Designing a minibinder against a Fusobacterium protein

The target is a pyridoxamine 5'-phosphate oxidase-like domain-containing protein from Fusobacterium.

Target sequence: MDLLKEFHKIMEEQSDIALATSVNDIPNVRIVSFYFCSDENILYFGTFKDEVKTKEFEKNNKVSFTTIPKESEEFARTNCGIVKKSNLPMSDFKQVICEKVPGYKEIIDNFEEKLVLYEISFKEVAITINYDEYKIVL

Starting binder sequence: GLMLVIFEQYLEGGRAYIDAFLIDDDGKASPFVFELTKPAADPIREFEAFARRVAEEAERRRRRR

Predicted starting complex, target first:
């Protein structure tokens, strides 16, 4: 089994993550749509500009996520994510996210100035396939 | 037609919220924020009621065009 290929397939086929944060031992979680760049192993997601979220990520940039499968039982998760504001232009994100999430390009077209893009890098990921878990160092 | 897009689901102040957009044929995106005011006995039923309200609003807008 080519684990890296299976990981990239999960990230290409799935569109949502549950993203967990923590500030002062108080956890928070949200579900957002994402695009994953397999060449760089970087996950991108958009959200509304929000002073509270910005401070949350700045206070503690360590995050966890899991993908949320729709039609399979396969998923990818990590507990070593580092989140930061992305320098990727919103127009580039628009081109790739519209293939995964119908309607997202219209949201960007109408609300671009109210949106911000974040990216998550991580050194390892666990994937679950047929109820077995496999670790991948990136 | 009209399309509903779930943009983000999140917790704030101990309550759950859904940010969503209704997108029409002209590409206009209209924002909606929905709050679950408490844990419901049947949260799937409450979400289904929300989806029906969105579909009804979509039908109303189509008839006005």
């Amino acid at each position: 089994m080519d684990l890296l290929k299976e990981f990239h397939k999960i990230m290409e086929e799935q569109s949502d993550i549950a993203l967990a944060t923590s500030v002062n031992d108080i956890p928070n979680v949200r579900i957002v749509s994402f695009y994953f760049c397999s060449d760089e192993n970087i996950l991108y997601f958009g959200t509304f500009k929000d002073e509270v979220k910005t401070k949350e990520f700045e206070k503690n940039n360590k995050v966890s996520f899991t993908t949320i499968p729709k039609e399979s039982e396969e998923f990818a998760r990590t507990n070593c994510g580092i989140v930061k504001k992305s320098n990727l232009p919103m127009s580039d994100f628009k081109q790739v996210i519209c293939e995964k999430v119908p309607g997202y390009k219209e949201i960007i077209d109408n609300f671009e100035e109210k949106l911000v893009l974040y990216e998550i890098s991580f050194k390892e990921v666990a994937i679950t396939i047929n109820y077995d878990e496999y670790k991948i160092v990136l | 037609g009209l399309m509903l897009v779930i943009f983000e689901q999140y917790l704030e102040g101990g309550r759950a919220y859904i940010d969503a957009f209704l997108i029409d044929d002209d590409g206009k995106a209209s924002p909606f924020v929905f709050e679950l005011t408490k844990p419901a006995a049947d949260p799937i039923r409450e979400f289904e009621a929300f989806a029906r309200r969105v579909a009804e609003e979509a039908e109303r807008r189509r008839r006005r065009r």

All structures and binding effects described here are computed predictions rather than measurements.

1. Problem: Is predicted binding better after F7L, or not? Solution: Not; it is worse, and the starting design remains the incumbent. Phe7, on the binder's first strand, packs against the target's Thr47, Phe48, Tyr104, Ile107 and Leu115. Leucine reaches only Phe48 and Tyr104, probably because it is too small for this largely hydrophobic site. The binder's Glu8 gains contact with the target's Arg30, evidently without compensating.

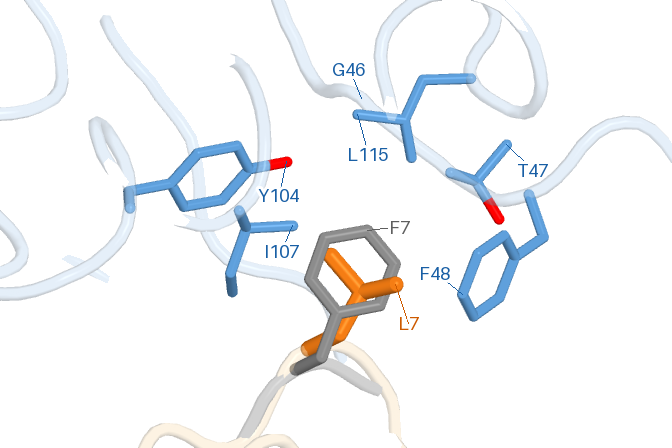
F7L beside the target's Thr47, Phe48, Tyr104, Ile107 and Leu115, with the old side chain gray, the new one orange and target residues blue. The close-ups each come from a single predicted structure, whose polar contacts are dashed; a bond that most other predictions lack is treated as absent in the text.

2. Problem: Would the I23L mutant be preferred over the incumbent for engaging the target? Solution: No, the incumbent is predicted to bind better. Ile23, on the second strand, rests against the target's Gly103 and Glu106. The mutant cannot be placed reliably, so its contacts are unknown. Isoleucine branches closer to the backbone than leucine, which may better suit both the strand and this surface.

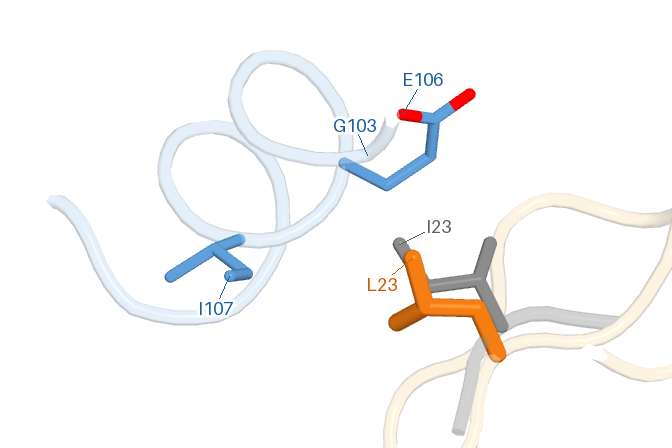
I23L with the target's Gly103, Glu106 and Ile107.

3. Problem: Is modelled binding diminished in the F21L mutant? Solution: Yes, greatly. Phe21, also on the second strand, meets a hydrophobic cluster formed by the target's Phe48, Ile107 and Phe111. With leucine, no dependable pose emerges, suggesting that a smaller, nonaromatic side chain cannot replace the ring.

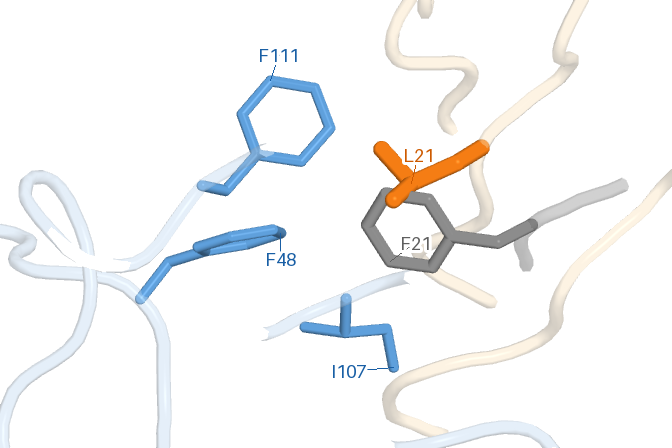
F21L with the target's Phe48, Ile107 and Phe111.

4. Problem: Is F21I bad news for predicted binding? Solution: Yes, very bad news. The binder's position again becomes uncertain. Isoleucine is hydrophobic and suits strands, but like leucine it lacks the broad face that Phe21 presents to the target's two phenylalanines. Size or aromatic character seems to matter here.

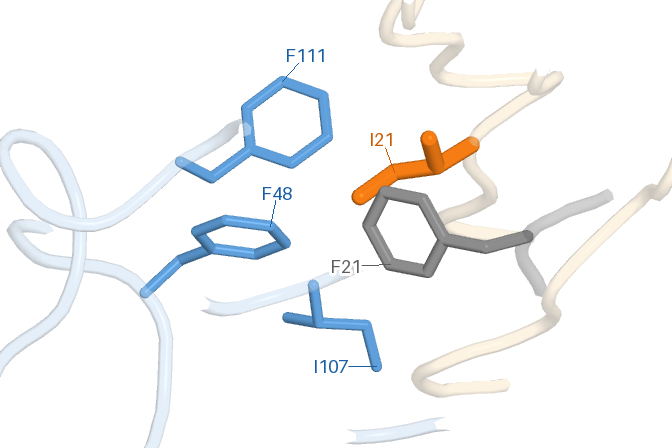
F21I with the target's Phe48, Ile107 and Phe111.

5. Problem: Is the G27M mutant expected to keep, gain or lose binding? Solution: It is likely to lose binding. Gly27, on the third strand, hydrogen-bonds through its backbone to the target's Asn110. The mutant has no trustworthy pose. Methionine may crowd the site or resist a backbone shape that glycine adopts easily.

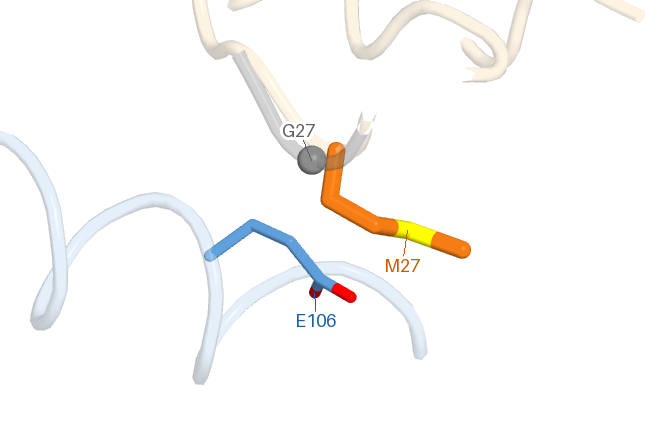
G27M near the target's Glu106.

6. Problem: E8T: keep or toss, binding-wise? Solution: Toss; predicted binding worsens sharply. Glu8, on the first strand, packs against the target's Val32, hydrogen-bonds to Thr47 and forms a salt bridge with Lys53. Threonine leaves the binding arrangement unresolved. Being short and neutral, it offers neither the reach nor the charge for that bridge, a plausible cause of the loss.

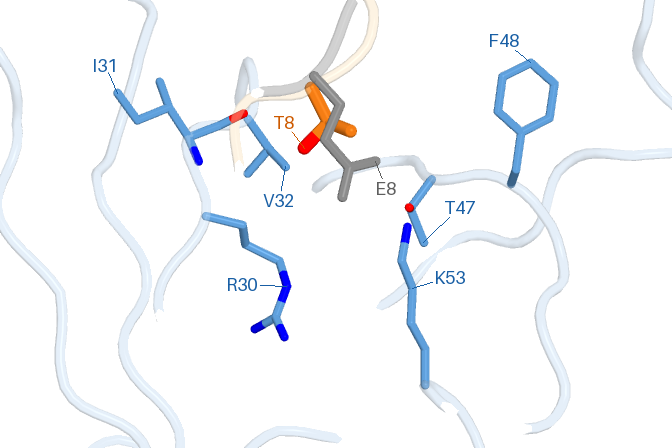
E8T, with the mutant laid onto the earlier design's pose, near the target's Val32, Thr47 and Lys53.

7. Problem: Is computed binding better after E8D and P31Q together, or not? Solution: Not; it is worse, and the pose is uncertain. Aspartate keeps the charge of the binder's Glu8 but is one carbon shorter, perhaps too short for the target's Lys53. Glutamine puts a polar group where the third strand's Pro31 touches the target's Phe111. Either change could be responsible.

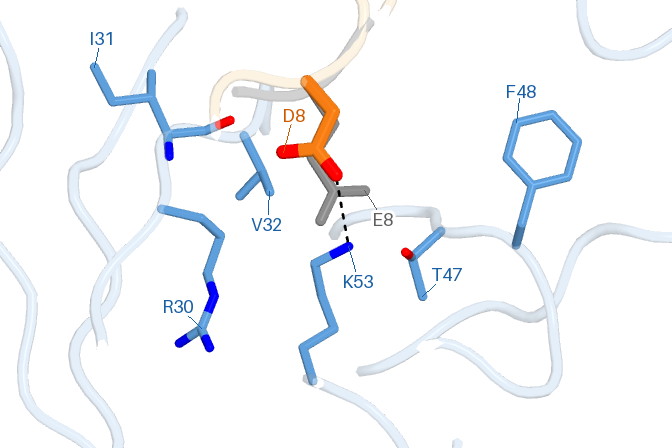
E8D with the target's Val32, Thr47 and Lys53.

8. Problem: Would the F7I mutant be preferred over the incumbent? Solution: No, the incumbent is predicted to bind far better. Where Phe7 spans the target's surface from Thr47 and Phe48 to Tyr104 and Ile107, isoleucine yields no convincing placement. Together with F7L, this suggests that the site favors a large ring over a branched aliphatic chain.

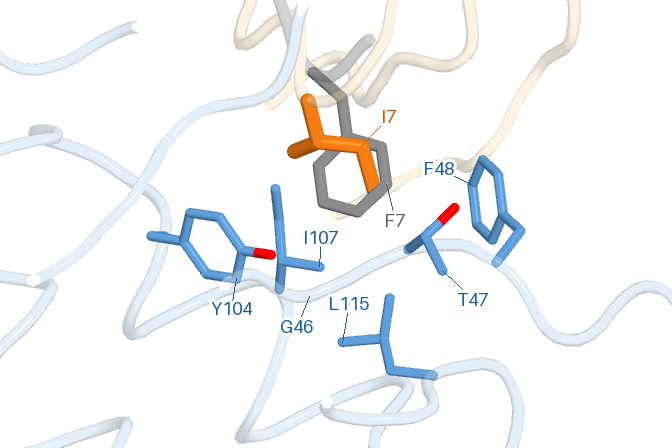
F7I with the target's Thr47, Phe48, Tyr104, Ile107 and Leu115.

9. Problem: Is predicted binding diminished in the mutant carrying Q9R and S30T? Solution: No, it is enhanced, and this mutant becomes the incumbent. On the first strand, Arg9 keeps glutamine's packing and backbone hydrogen bond with the target's Ile31, and adds a salt bridge to Asp16. Position 30, on the third strand, has no steady target contact before or after. Elsewhere, the binder's Ala29 gains a backbone hydrogen bond to the target's Asn110, and the binder's Phe7 loses touch with Leu115. The binder's Glu8 gives up its bond to the target's Thr47, packs against Arg30 and approaches the like-charged Glu51. The new bridge is an appealing explanation, but this pair cannot separate the two changes.

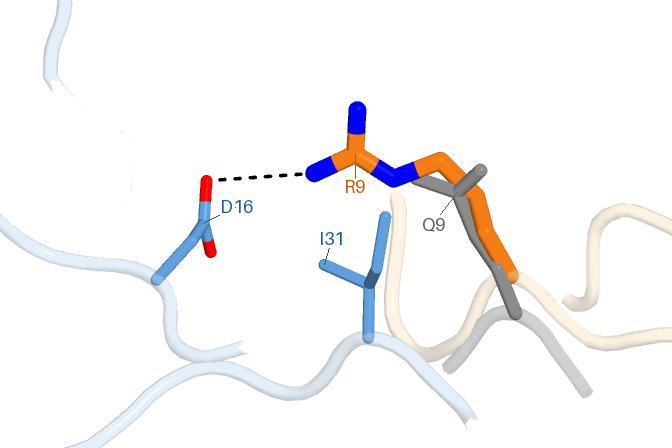
Q9R with the target's Asp16 and Ile31.

10. Problem: Is P43V bad news for modelled binding? Solution: No, it is good news, and Val43 joins the incumbent. Neither proline nor valine at this position in the binder's helix touches the target consistently, so contacts do not explain the gain. Valine restores a backbone NH group and might help the binder's own fold.

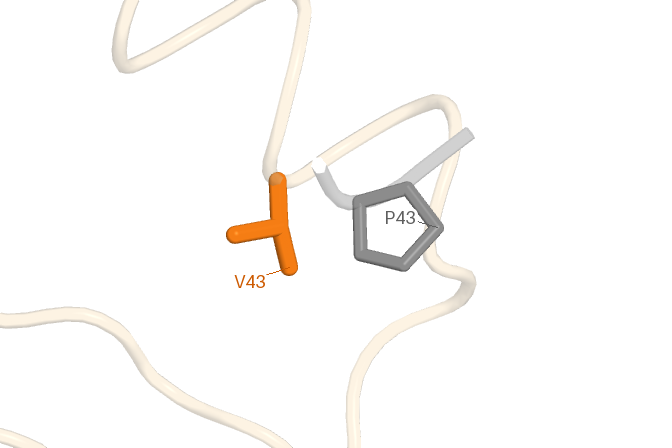
P43V, with the old binder laid onto the new pose and no target residue close enough to draw.

11. Problem: Is the I44E mutant expected to keep, gain or lose binding? Solution: It is likely to gain binding, so Glu44 is carried forward. This helix position makes no lasting target contact with either side chain. The only new proximity brings the binder's Asp19 near the target's Glu51, a like-charge pairing that hardly explains an improvement. Glutamate may simply suit the helix better.

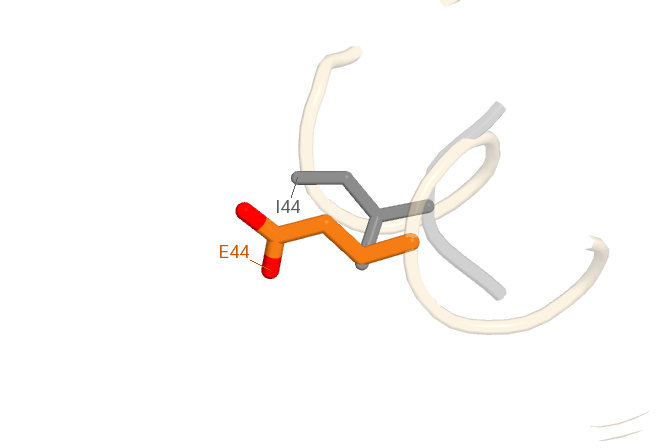
I44E, with no target residue close enough to draw.

12. Problem: A29K: keep or toss, binding-wise? Solution: Toss; predicted binding is much worse. The third strand's Ala29 both packs against the target's Asn110 and hydrogen-bonds to it through the backbone. With lysine, the complex cannot be modelled with confidence. A long, charged side chain probably fits poorly where a methyl group allows close approach.

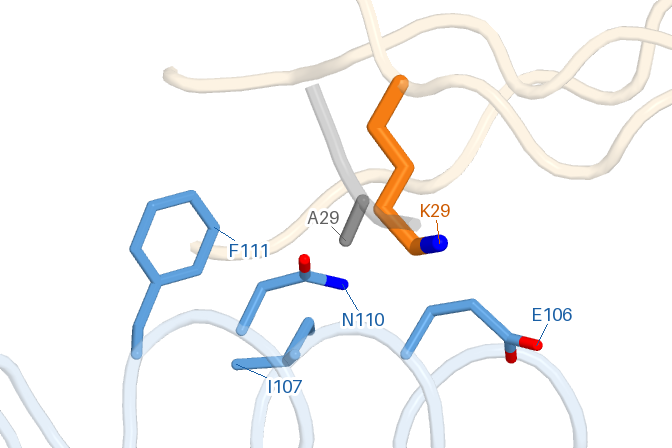
A29K with the target's Glu106, Ile107, Asn110 and Phe111.

13. Problem: Is predicted binding better after F7L in the present incumbent, or not? Solution: Not; it is far worse. Leucine again holds the target's Phe48 and Tyr104 but lets go of Thr47 and Ile107. The binder's Met3 also loses the target's Gly103. The binder's Glu8 and Asp19 no longer sit near the target's Glu51, yet any electrostatic relief appears too small to offset the lost packing.

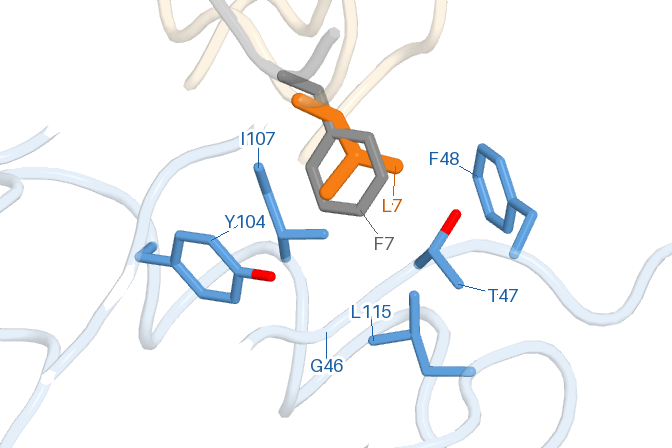
F7L with the target's Thr47, Phe48, Tyr104 and Ile107.

14. Problem: Would the mutant with M3L and F21Y be preferred over the incumbent? Solution: No, the incumbent is expected to bind better. Met3, on the first strand, covers the target's loop residues Pro102 and Gly103, whereas leucine touches only Pro102. Tyr21 retains phenylalanine's contacts with the target's Phe48, Ile107 and Phe111, but brings a hydroxyl to a hydrophobic patch. Either the shorter reach or the added polarity could be costly; neither is tested alone.

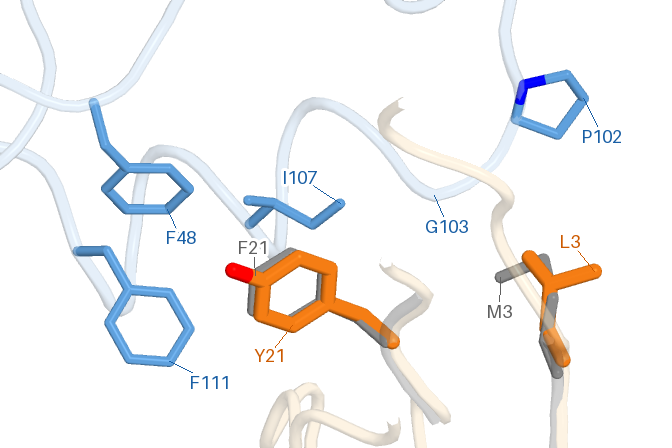
M3L and F21Y with the target's Phe48, Pro102, Gly103, Ile107 and Phe111.

15. Problem: Is computed binding diminished in the R9Y mutant? Solution: Yes, it is diminished. Tyrosine preserves the packing and backbone bond with the target's Ile31 but loses the salt bridge to Asp16. Other contacts shift: the binder's Phe7 and Glu8 regain the target's Leu115 and Thr47, respectively, while the binder's Met3 loses Gly103 and its Glu12 nears the like-charged Asp50. Since Thr30 stays in the binder, this comparison supports a contribution from arginine itself, probably through its charge.

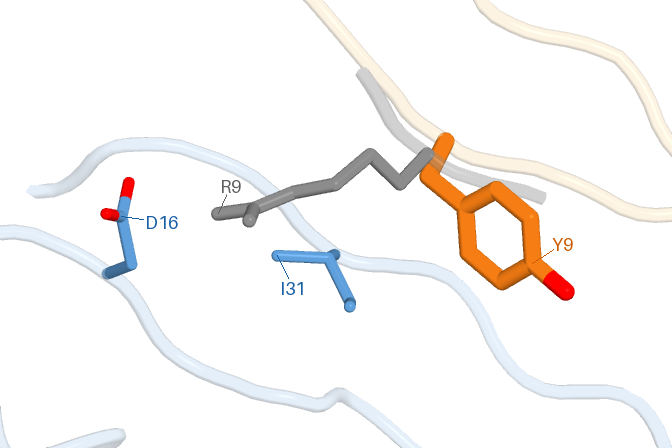
R9Y with the target's Asp16 and Ile31.

16. Problem: Is combining F21L and A29E bad news for predicted binding? Solution: Yes, very bad news, and no reliable pose is found. The binder loses the ring that meets the target's Phe48, Ile107 and Phe111, and gains a larger, charged residue at its contact with the target's Asn110. F21L alone is severely damaging in the starting design, so the share due to A29E is unknown.

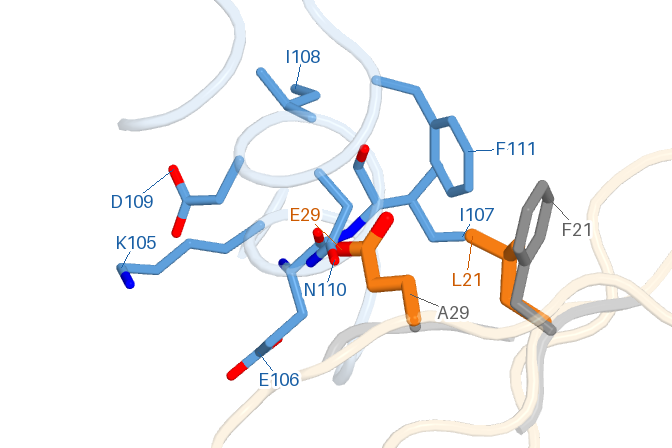
F21L and A29E, with the mutant laid onto the earlier design's pose, near the target's Ile107, Asn110 and Phe111.

17. Problem: Is the R53E mutant expected to keep, gain or lose binding? Solution: It is likely to keep about the same binding, and the incumbent stays. Neither arginine nor glutamate at this position in the binder's helix engages the target steadily, which may be why reversing the charge matters so little.

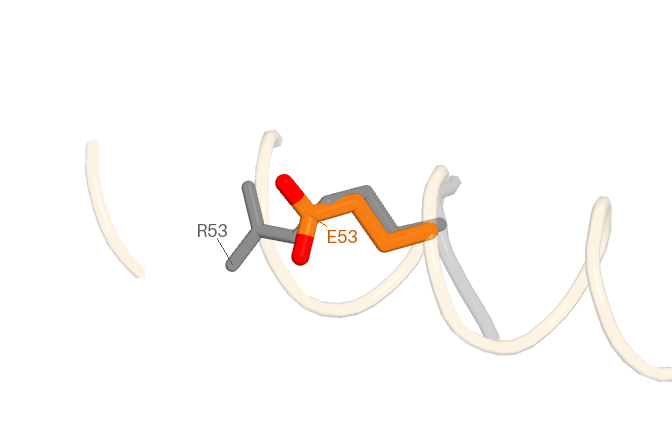
R53E, with no target residue close enough to draw.

The best design overall carries Q9R, S30T, P43V and I44E. It has a confidently modelled interface and is predicted to bind far better than the starting design.

Final binder sequence: GLMLVIFERYLEGGRAYIDAFLIDDDGKATPFVFELTKPAADVEREFEAFARRVAEEAERRRRRR

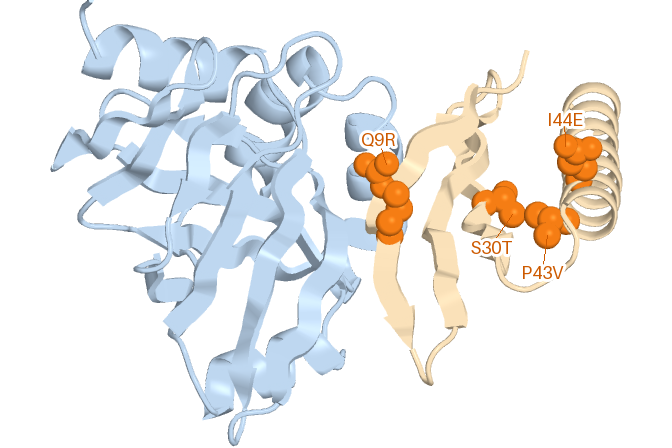
The whole final complex, with the target pale blue, the binder pale orange and side chains that differ from the start shown as orange spheres.

For this target, the predictions favor a binder whose strands present two phenylalanines: Phe7 against the target's Thr47, Phe48, Tyr104 and Ile107, and Phe21 against Phe48, Ile107 and Phe111. The binder's Met3, Val5 and Ile23 extend this packing along the target's stretch from Pro102 to Ile107. Long, charged side chains are favored beside it, with the binder's Glu8 reaching the target's Lys53, and its Arg9 reaching Asp16 while making a backbone bond to Ile31. Small residues at binder positions 27 and 29 suit backbone bonding to the target's Asn110. Away from the interface, valine at 43 and glutamate at 44 are favored for reasons the contacts leave open.

The predictions argue against leucine or isoleucine in place of either phenylalanine, leucine at binder position 23, a short neutral residue at 8, an uncharged one at 9, and bulky side chains at 27 or 29.